# Side-chain replacements in an antibody Fv against a tautomerase family protein

The target is a tautomerase family protein from Pseudomonadota.

Target sequence: MPLVRIDLHAATTDAFRATVGDVIYDAMRATLNVPEDDRFQVFHQHSSSELMLDPTYLGIARSEACLVIQVTLSTGRTVAMKQAFYKAVADGLHQRLDLRREDVFISLVEVAKENWSFGNGIAQYVDPA

Starting Fv, numbered sequentially along each chain: VH: QVQLVQSGGGLVKPGGSLRLSCAASGFTISKAFMSWIRQAPGKGLEWVSDISSKSGSTEYADFVKGRLTISRDNVKNSMYLHMNSLRVEDTAVYYCARDEALYYVWGQGTLVTVSA VL: EIVMTQSPGTLSLSPGETATLSCRASQMSIINFVAWYQQRRGQAPRLLIYGRGKRFTDTPDRFRGSGSGTDFILTISRLEPEDFAVYYCQYTFRLPLTFGQGTKLEIK

Predicted complex (target, then binder):
């Protein structure tokens, strides 16, 4: 069960953000074994003073169009799966939205199953049905 | 194949009303962001209104606020522009369009003429 | 609040020549997404180019989009008779979505 946070510049349309969400979800389905109907995405739009990214860290030239994508997910995915995910997201955003691959920033946060509560104050992944 | 087929235009007197129709095929209209754009005779293109996908949130250009209403019917897979209190300056070809984030896909256009 | 200004207003050329159409945004945008449409007489606009110069499906490769910052160019090589039409650029990043006023490409 992944939770996705997407931070981007405030000047985007609803259709643009919907397409970003579709690309990320399709990539998770293809590379991270995420099932159908398991989609949780939170978008935050920022002014330039609220989204301040180093323009050249590791020699990668970023523009103000850079998307910051953070995925919180359960442990257990391999390095190869994660690498495939990064590539699928960057390629998909480039294909669908003509975004530069340099403007796709991804961070994964892996958590244990007891670190989830999906509602009702219960740890659903720890409590058997 | 994505297609948008329009109908419902015509001649109307100032202060009158019309409903424009836009029938979609090749996609589900409730999953799309849809727009109306108009073009007065001999003039350029002008955005009129949007309706968002699932939420159905609407936005309107200032020059039409309070007079035009966008809606959709998911059963008929169609979008409508309800036009009231029409003025001579509303005379234009009205296009429905699907918003693909980076561009529009256009219907064929429907002429609305407002004159005495 | 971005105004898209196209130039020239009218461009007169012969088949086989190359047309260069300009579109200028009034402000630098963070995302330089411009769509180009062709509108033949009595027809709806037809998408040719989107994003930073990608050709849409079935757009002939003689149509090329380029530019950055505030300045965008549509180049049409080896003009065919069917290419003589009005061309619009559109800023597609934020509302209100704005169109240029058009460039009429007419036969000399």
């Amino acid at each position: 069960m992944p939770l996705v946070r997407i931070d981007l510049h405030a000047a985007t349309t609803d259709a643009f953000r919907a397409t970003v969400g579709d690309v990320i979800y399709d990539a998770m389905r293809a590379t991270l074994n995420v099932p159908e109907d398991d989609r949780f995405q939170v978008f935050h739009q920022h002014s330039s003073s609220e989204l301040m990214l180093d323009p050249t860290y590791l020699g990668i030239a970023r523009s103000e169009a850079c998307l910051v994508i953070q995925v919180t997910l359960s442990t257990g995915r391999t390095v190869a799966m994660k690498q495939a995910f990064y590539k699928a997201v960057a390629d998909g955003l480039h294909q669908r939205l003509d975004l530069r691959r340099e403007d796709v920033f991804i961070s994964l946060v892996e958590v244990a199953k007891e670190n989830w509560s999906f509602g009702n104050g219960i740890a659903q992944y720890v409590d058997p049905a | 194949q994505v297609q948008l087929v329009q109908s419902g235009g015509g001649l109307v007197k100032p202060g009158g009303s019309l409903r424009l129709s836009c029938a979609a095929s090749g996609f589900t209209i409730s999953k799309a962001f849809m727009s109306w754009i108009r073009q007065a005779p001999g003039k350029g293109l002008e955005w009129v209104s949007d309706i968002s996908s699932k939420s159905g949130s609407t936005e309107y250009a200032d020059f039409v606020k309070g007079r035009l209403t966008i809606s959709r019917d998911n059963v008929k897979n169609s979008m409508y522009l309800h036009m009231n209190s029409l003025r001579v300056e509303d005379t234009a070809v009205y296009y429905c369009a699907r918003d693909e984030a980076l561009y529009y896909v256009w219907g064929q256009g429907t002429l609305v003429t407002v004159s005495a | 609040e971005i105004v898209m200004t196209q130039s020239p207003g009218t461009l007169s050329l012969s088949p086989g020549e190359t047309a260069t159409l300009s579109c200028r945004a009034s402000q630098m945008s963070i995302i330089n997404f411009v769509a180009w449409y062709q509108q033949r007489r009595g027809q709806a606009p037809r998408l040719l180019i989107y994003g930073r110069g990608k050709r849409f499906t079935d757009t002939p490769d003689r149509f090329r989009g380029s530019g950055s910052g505030t300045d965008f160019i549509l180049t049409i090589s080896r003009l065919e008779p069917e290419d003589f039409a009005v061309y619009y650029c559109q800023y597609t990043f934020r509302l209100p979505l704005t169109f240029g006023q058009g460039t009429k490409l007419e036969i000399k």

Every structure here, and every gain, loss or tie in binding, is a computational estimate rather than a measurement.

## Isoleucine in place of light Phe93

Light Phe93, in CDR-L3, rests against Ala11 and Thr12 in a target loop. Computationally, the candidate carrying isoleucine here binds more favorably than the starting Fv.

Its main chain now hydrogen-bonds to that of target Thr13, and the residue reaches target Phe16, while light Phe33 gains contact with target Asp98. The smaller, branched side chain probably lets the backbones approach while keeping the site nonpolar. This candidate becomes the parent sequence.

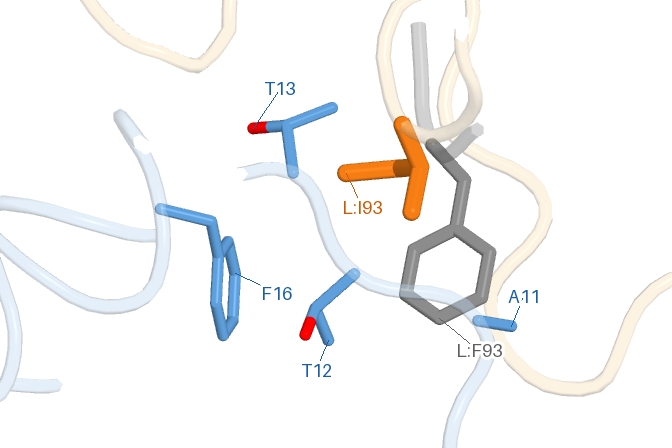
Isoleucine (orange) in place of light Phe93 (gray), with target Ala11, Thr12, Thr13 and Phe16 in blue. In every panel, a dashed line is a polar contact in that particular model; the text counts only contacts that most of the models share.

## Tyrosine in place of heavy Ala101

Heavy Ala101, in CDR-H3, sits against Ala15 on a target helix. When tyrosine replaces it, binding is expected to weaken sharply.

The candidate cannot be placed reliably on the target, so there are no new contacts to interpret. Plausibly, a space that suits a methyl group cannot take a phenol ring. Alanine stays.

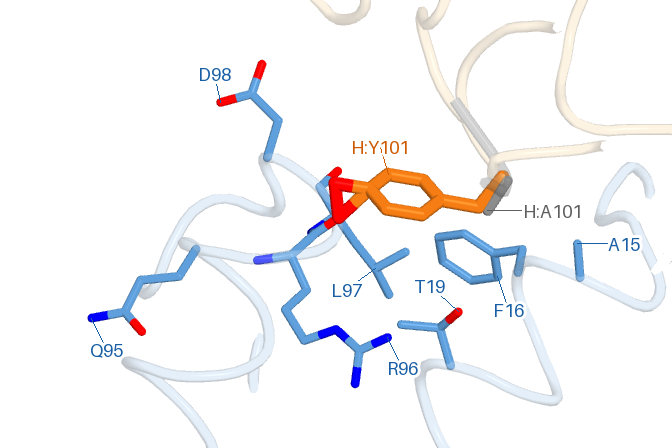
Tyrosine in place of heavy Ala101, with target Ala15, Phe16, Thr19 and Gln95 through Asp98.

## Leucine in place of light Arg52

Light Arg52, in CDR-L2, lies against target Asp98 and Arg100. Its backbone hydrogen-bonds to that aspartate, and its side chain to the aspartate's backbone. Leucine here lowers predicted affinity.

Only the bond from the binder's backbone survives, and light Phe33 also leaves target Asp98. Leucine presumably lacks the reach and polar tip to engage this charged loop, and it is not kept.

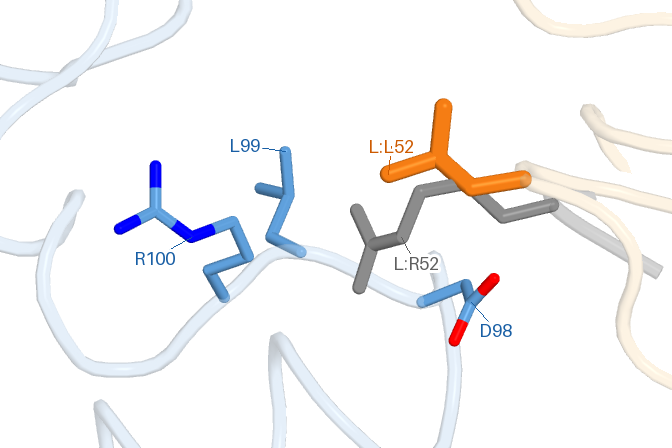
Leucine in place of light Arg52, with target Asp98, Leu99 and Arg100.

## Histidine in place of light Thr92

Light Thr92, in CDR-L3, only grazes target Thr13. In the model, the histidine candidate binds comparably to the parent sequence.

Histidine is just as peripheral, which may explain the tie. Light Arg52 loses its hydrogen bond to the backbone of target Asp98 at no evident cost, suggesting that this bond alone does not account for the arginine's value. Threonine is retained.

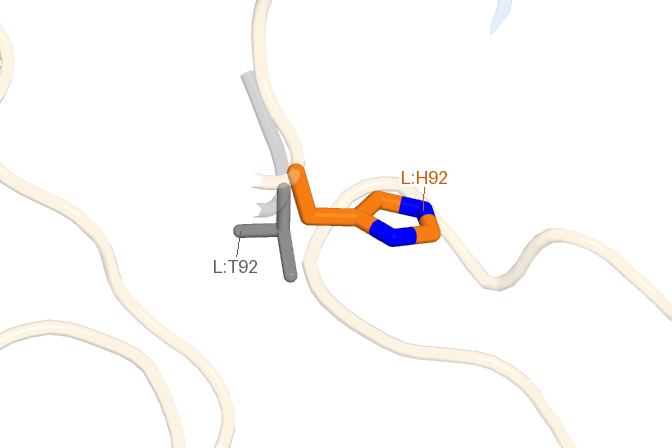
Histidine in place of light Thr92, with no target residue near enough to draw.

## Isoleucine in place of heavy Asp99

Heavy Asp99, in CDR-H3, makes glancing contact with target Ala15. With isoleucine there, predicted binding should remain about the same.

Isoleucine engages the target no further. Heavy Ala101 slips off target Ala15, and light Arg52 no longer nestles against target Asp98 and Arg100. The contacts do not explain why these losses are tolerated. The parent sequence stands.

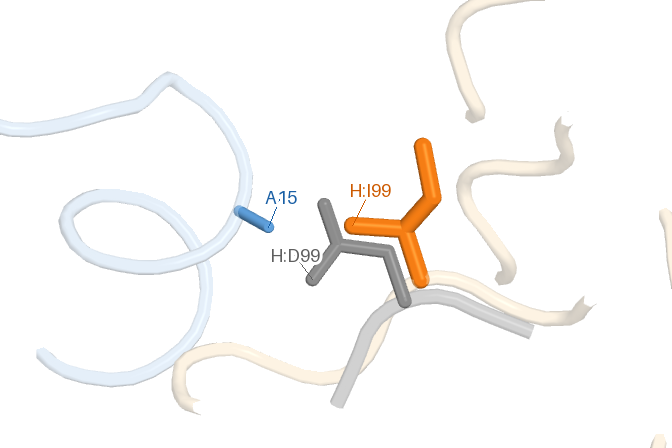
Isoleucine in place of heavy Asp99, with target Ala15.

## Phenylalanine in place of light Ile31

Light Ile31, in CDR-L1, touches Ala65 in a target loop. Phenylalanine at this position improves predicted affinity.

The ring keeps that contact and extends to target Thr12 and Leu99, while heavy Ala101 picks up target Phe16. The broader side chain seems to fill space between target loops that isoleucine leaves open, burying more nonpolar surface. The replacement is carried forward.

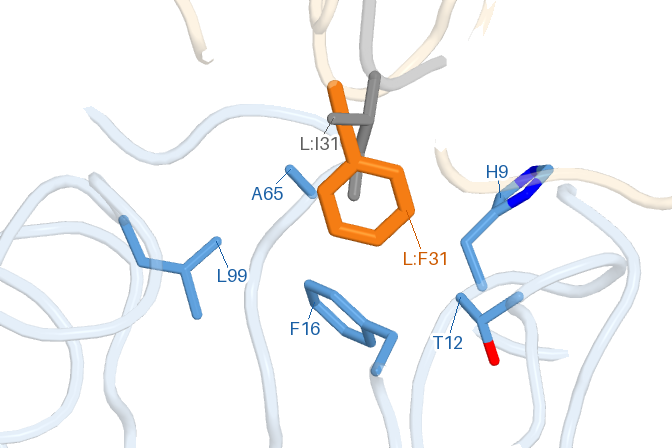
Phenylalanine in place of light Ile31, with target His9, Thr12, Phe16, Ala65 and Leu99.

## Arginine in place of light Phe33

Light Phe33, also in CDR-L1, leans on target Asp98. Computationally, the arginine candidate binds far less favorably than the parent sequence.

Both the new arginine and light Lys54 form salt bridges with target Asp98, but heavy Ala101 loses target Phe16 and light Phe31 loses target Leu99. The ion pairs probably cannot repay the cost of stripping water from a charge and loosening the nonpolar packing. Phenylalanine stays.

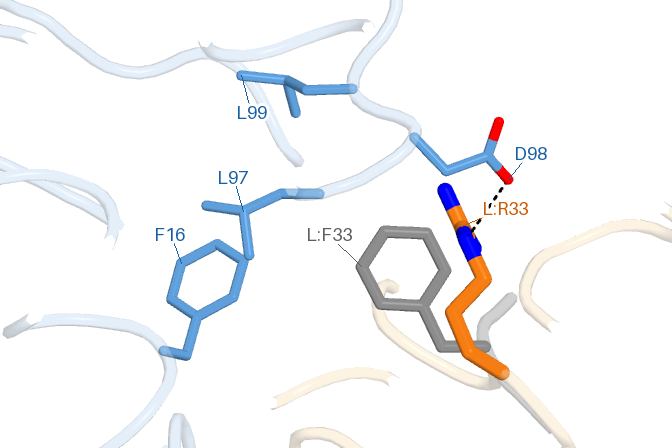
Arginine in place of light Phe33, with target Phe16, Leu97, Asp98 and Leu99.

## Glutamine in place of light Leu97

Light Leu97, in CDR-L3, just brushes target Thr13. When glutamine takes its place, binding is expected to strengthen.

Glutamine's own contact is equally faint, but light Phe33 now meets target Phe16. The benefit may be indirect, through a small settling of the binder's loops, although the contacts reveal no mechanism. Glutamine joins the parent sequence.

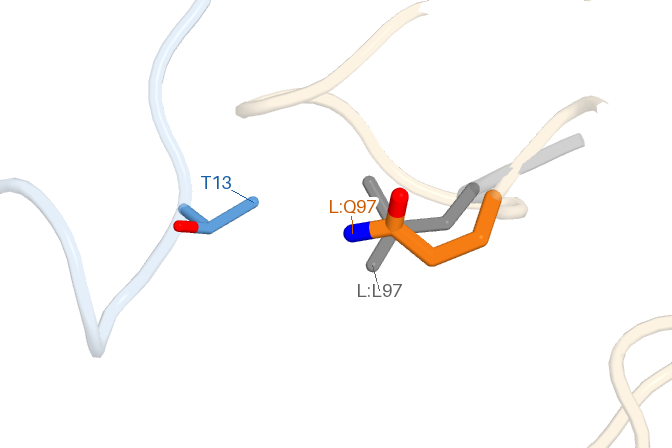
Glutamine in place of light Leu97, with target Thr13.

## Aspartate in place of light Gly51

Light Gly51, in CDR-L2, lies just within reach of target Asp98. Aspartate here greatly reduces predicted affinity.

No dependable arrangement of the complex emerges, so any reason is tentative. A carboxylate beside the target's aspartate could repel it, and there may be little room for any side chain. Glycine is retained.

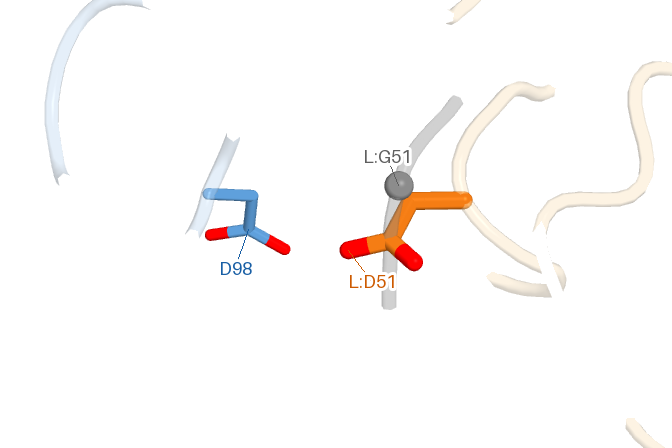
Aspartate in place of light Gly51, with target Asp98.

## Aspartate in place of light Arg52

In the parent sequence, light Arg52 hydrogen-bonds with target Asp98 and lies along target Arg100. The candidate with aspartate instead is computed to bind much less favorably.

As with leucine, only the bond from the binder's backbone remains, and this time light Phe33 loses target Phe16. Both replacements give up arginine's reach, but aspartate also brings negative charge toward target Asp98, which may explain its larger penalty. Arginine stays.

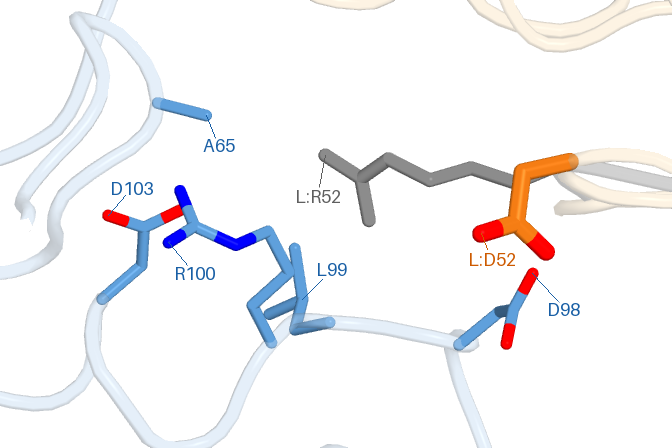
Aspartate in place of light Arg52, with target Ala65, Asp98, Leu99, Arg100 and Asp103.

## Phenylalanine in place of light Ile93

Light Ile93 shares a main-chain hydrogen bond with target Thr13 and touches target Phe16. When the original phenylalanine returns, modelled binding weakens.

The ring contacts only target Thr12, the hydrogen bond disappears, and neither this residue nor light Phe33 reaches target Phe16. Isoleucine's apparently closer fit thus holds after the intervening replacements, and the parent sequence keeps it.

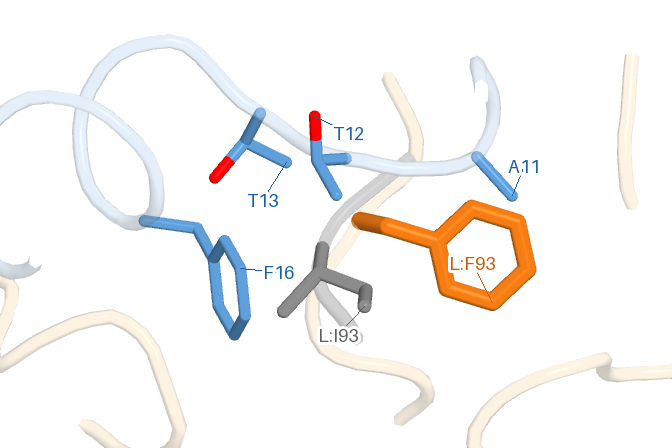
Phenylalanine in place of light Ile93, with target Ala11, Thr12, Thr13 and Phe16.

## Aspartate in place of heavy Phe33

Heavy Phe33, in CDR-H1, covers Asp14, Ala15 and Ala18 along a target helix. Replacing it with aspartate lowers predicted affinity.

The new residue still touches target Asp14 and Ala15 but misses Ala18, and light Phe33 parts from target Phe16. Reduced coverage of the helix is a likely cause, perhaps along with repulsion from nearby target Asp14. The replacement is dropped.

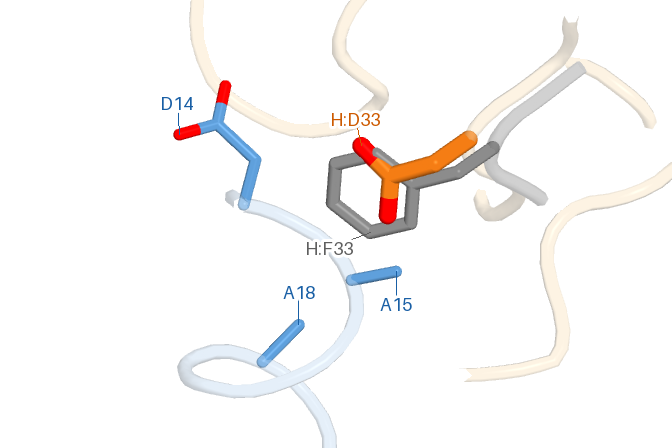
Aspartate in place of heavy Phe33, with target Asp14, Ala15 and Ala18.

## Leucine in place of heavy Phe33

The same ring, spanning target Asp14, Ala15 and Ala18, now gives way to leucine. Computationally, this candidate binds less favorably than the parent sequence.

Leucine likewise keeps target Asp14 and Ala15 but falls short of Ala18, and both heavy Ala101 and light Phe33 lose target Phe16. Since an uncharged residue also suffers, the ring's size and shape probably matter beyond simple hydrophobicity. Phenylalanine remains.

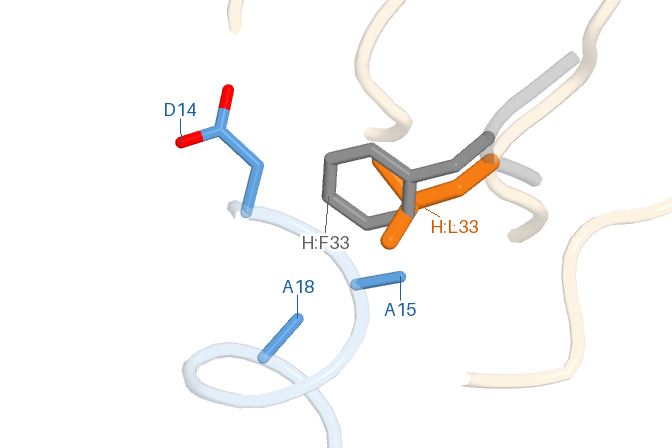
Leucine in place of heavy Phe33, with target Asp14, Ala15 and Ala18.

## Histidine in place of light Lys54

Light Lys54, in CDR-L2, rests against target Asp98. When histidine is introduced, binding is expected to weaken.

Histidine keeps the contact and adds a hydrogen bond to that aspartate, and light Gln97 settles against target Thr13, yet light Phe33 loses target Phe16. That loss, or the removal of a positive charge near the aspartate, may outweigh the gains. Lysine is kept.

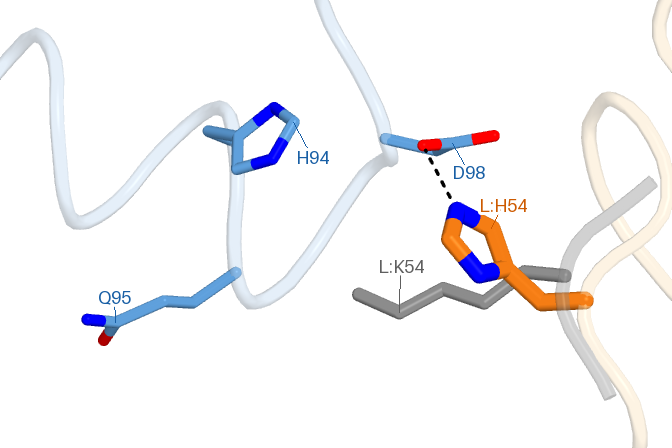
Histidine in place of light Lys54, with target His94, Gln95 and Asp98.

## The resulting Fv

The best design carries three light-chain replacements: isoleucine in place of Phe93, phenylalanine in place of Ile31 and glutamine in place of Leu97. Its predicted binding is far better than that of the starting Fv, with moderate confidence in the modelled interface.

Final sequence: VH: QVQLVQSGGGLVKPGGSLRLSCAASGFTISKAFMSWIRQAPGKGLEWVSDISSKSGSTEYADFVKGRLTISRDNVKNSMYLHMNSLRVEDTAVYYCARDEALYYVWGQGTLVTVSA VL: EIVMTQSPGTLSLSPGETATLSCRASQMSIFNFVAWYQQRRGQAPRLLIYGRGKRFTDTPDRFRGSGSGTDFILTISRLEPEDFAVYYCQYTIRLPQTFGQGTKLEIK

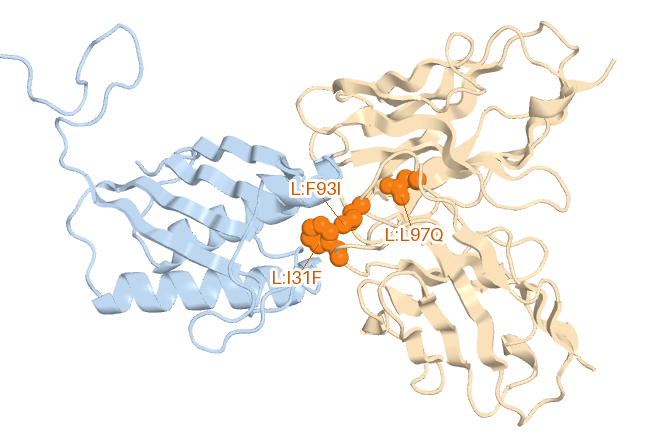
The whole final complex, with the target pale blue, the binder pale orange and the side chains that differ from the start as orange spheres.

## What this target wants from a binder

The predictions favor a nonpolar cluster around target Phe16, built from aromatic rings at light 31 and 33, a compact branched residue at light 93 and a small one at heavy 101. Isoleucine at light 93 also appears to permit backbone pairing with target Thr13. Nearby, glutamine is preferred to leucine at light 97, for unclear reasons.

On the flanks, they favor phenylalanine at heavy 33, covering the target helix out to Ala18, and long, positive side chains at light 52 and 54 beside target Asp98. Light Ile30 meets target His9, Glu64 and Ala65, and heavy Leu102 meets target Leu97, but neither position is tested.

They disfavor acids at light 51 and 52, tyrosine's bulk at heavy 101, smaller residues at heavy 33 and arginine at light 33. New salt bridges or hydrogen bonds to target Asp98 look like a poor trade when the packing around target Phe16 loosens in exchange.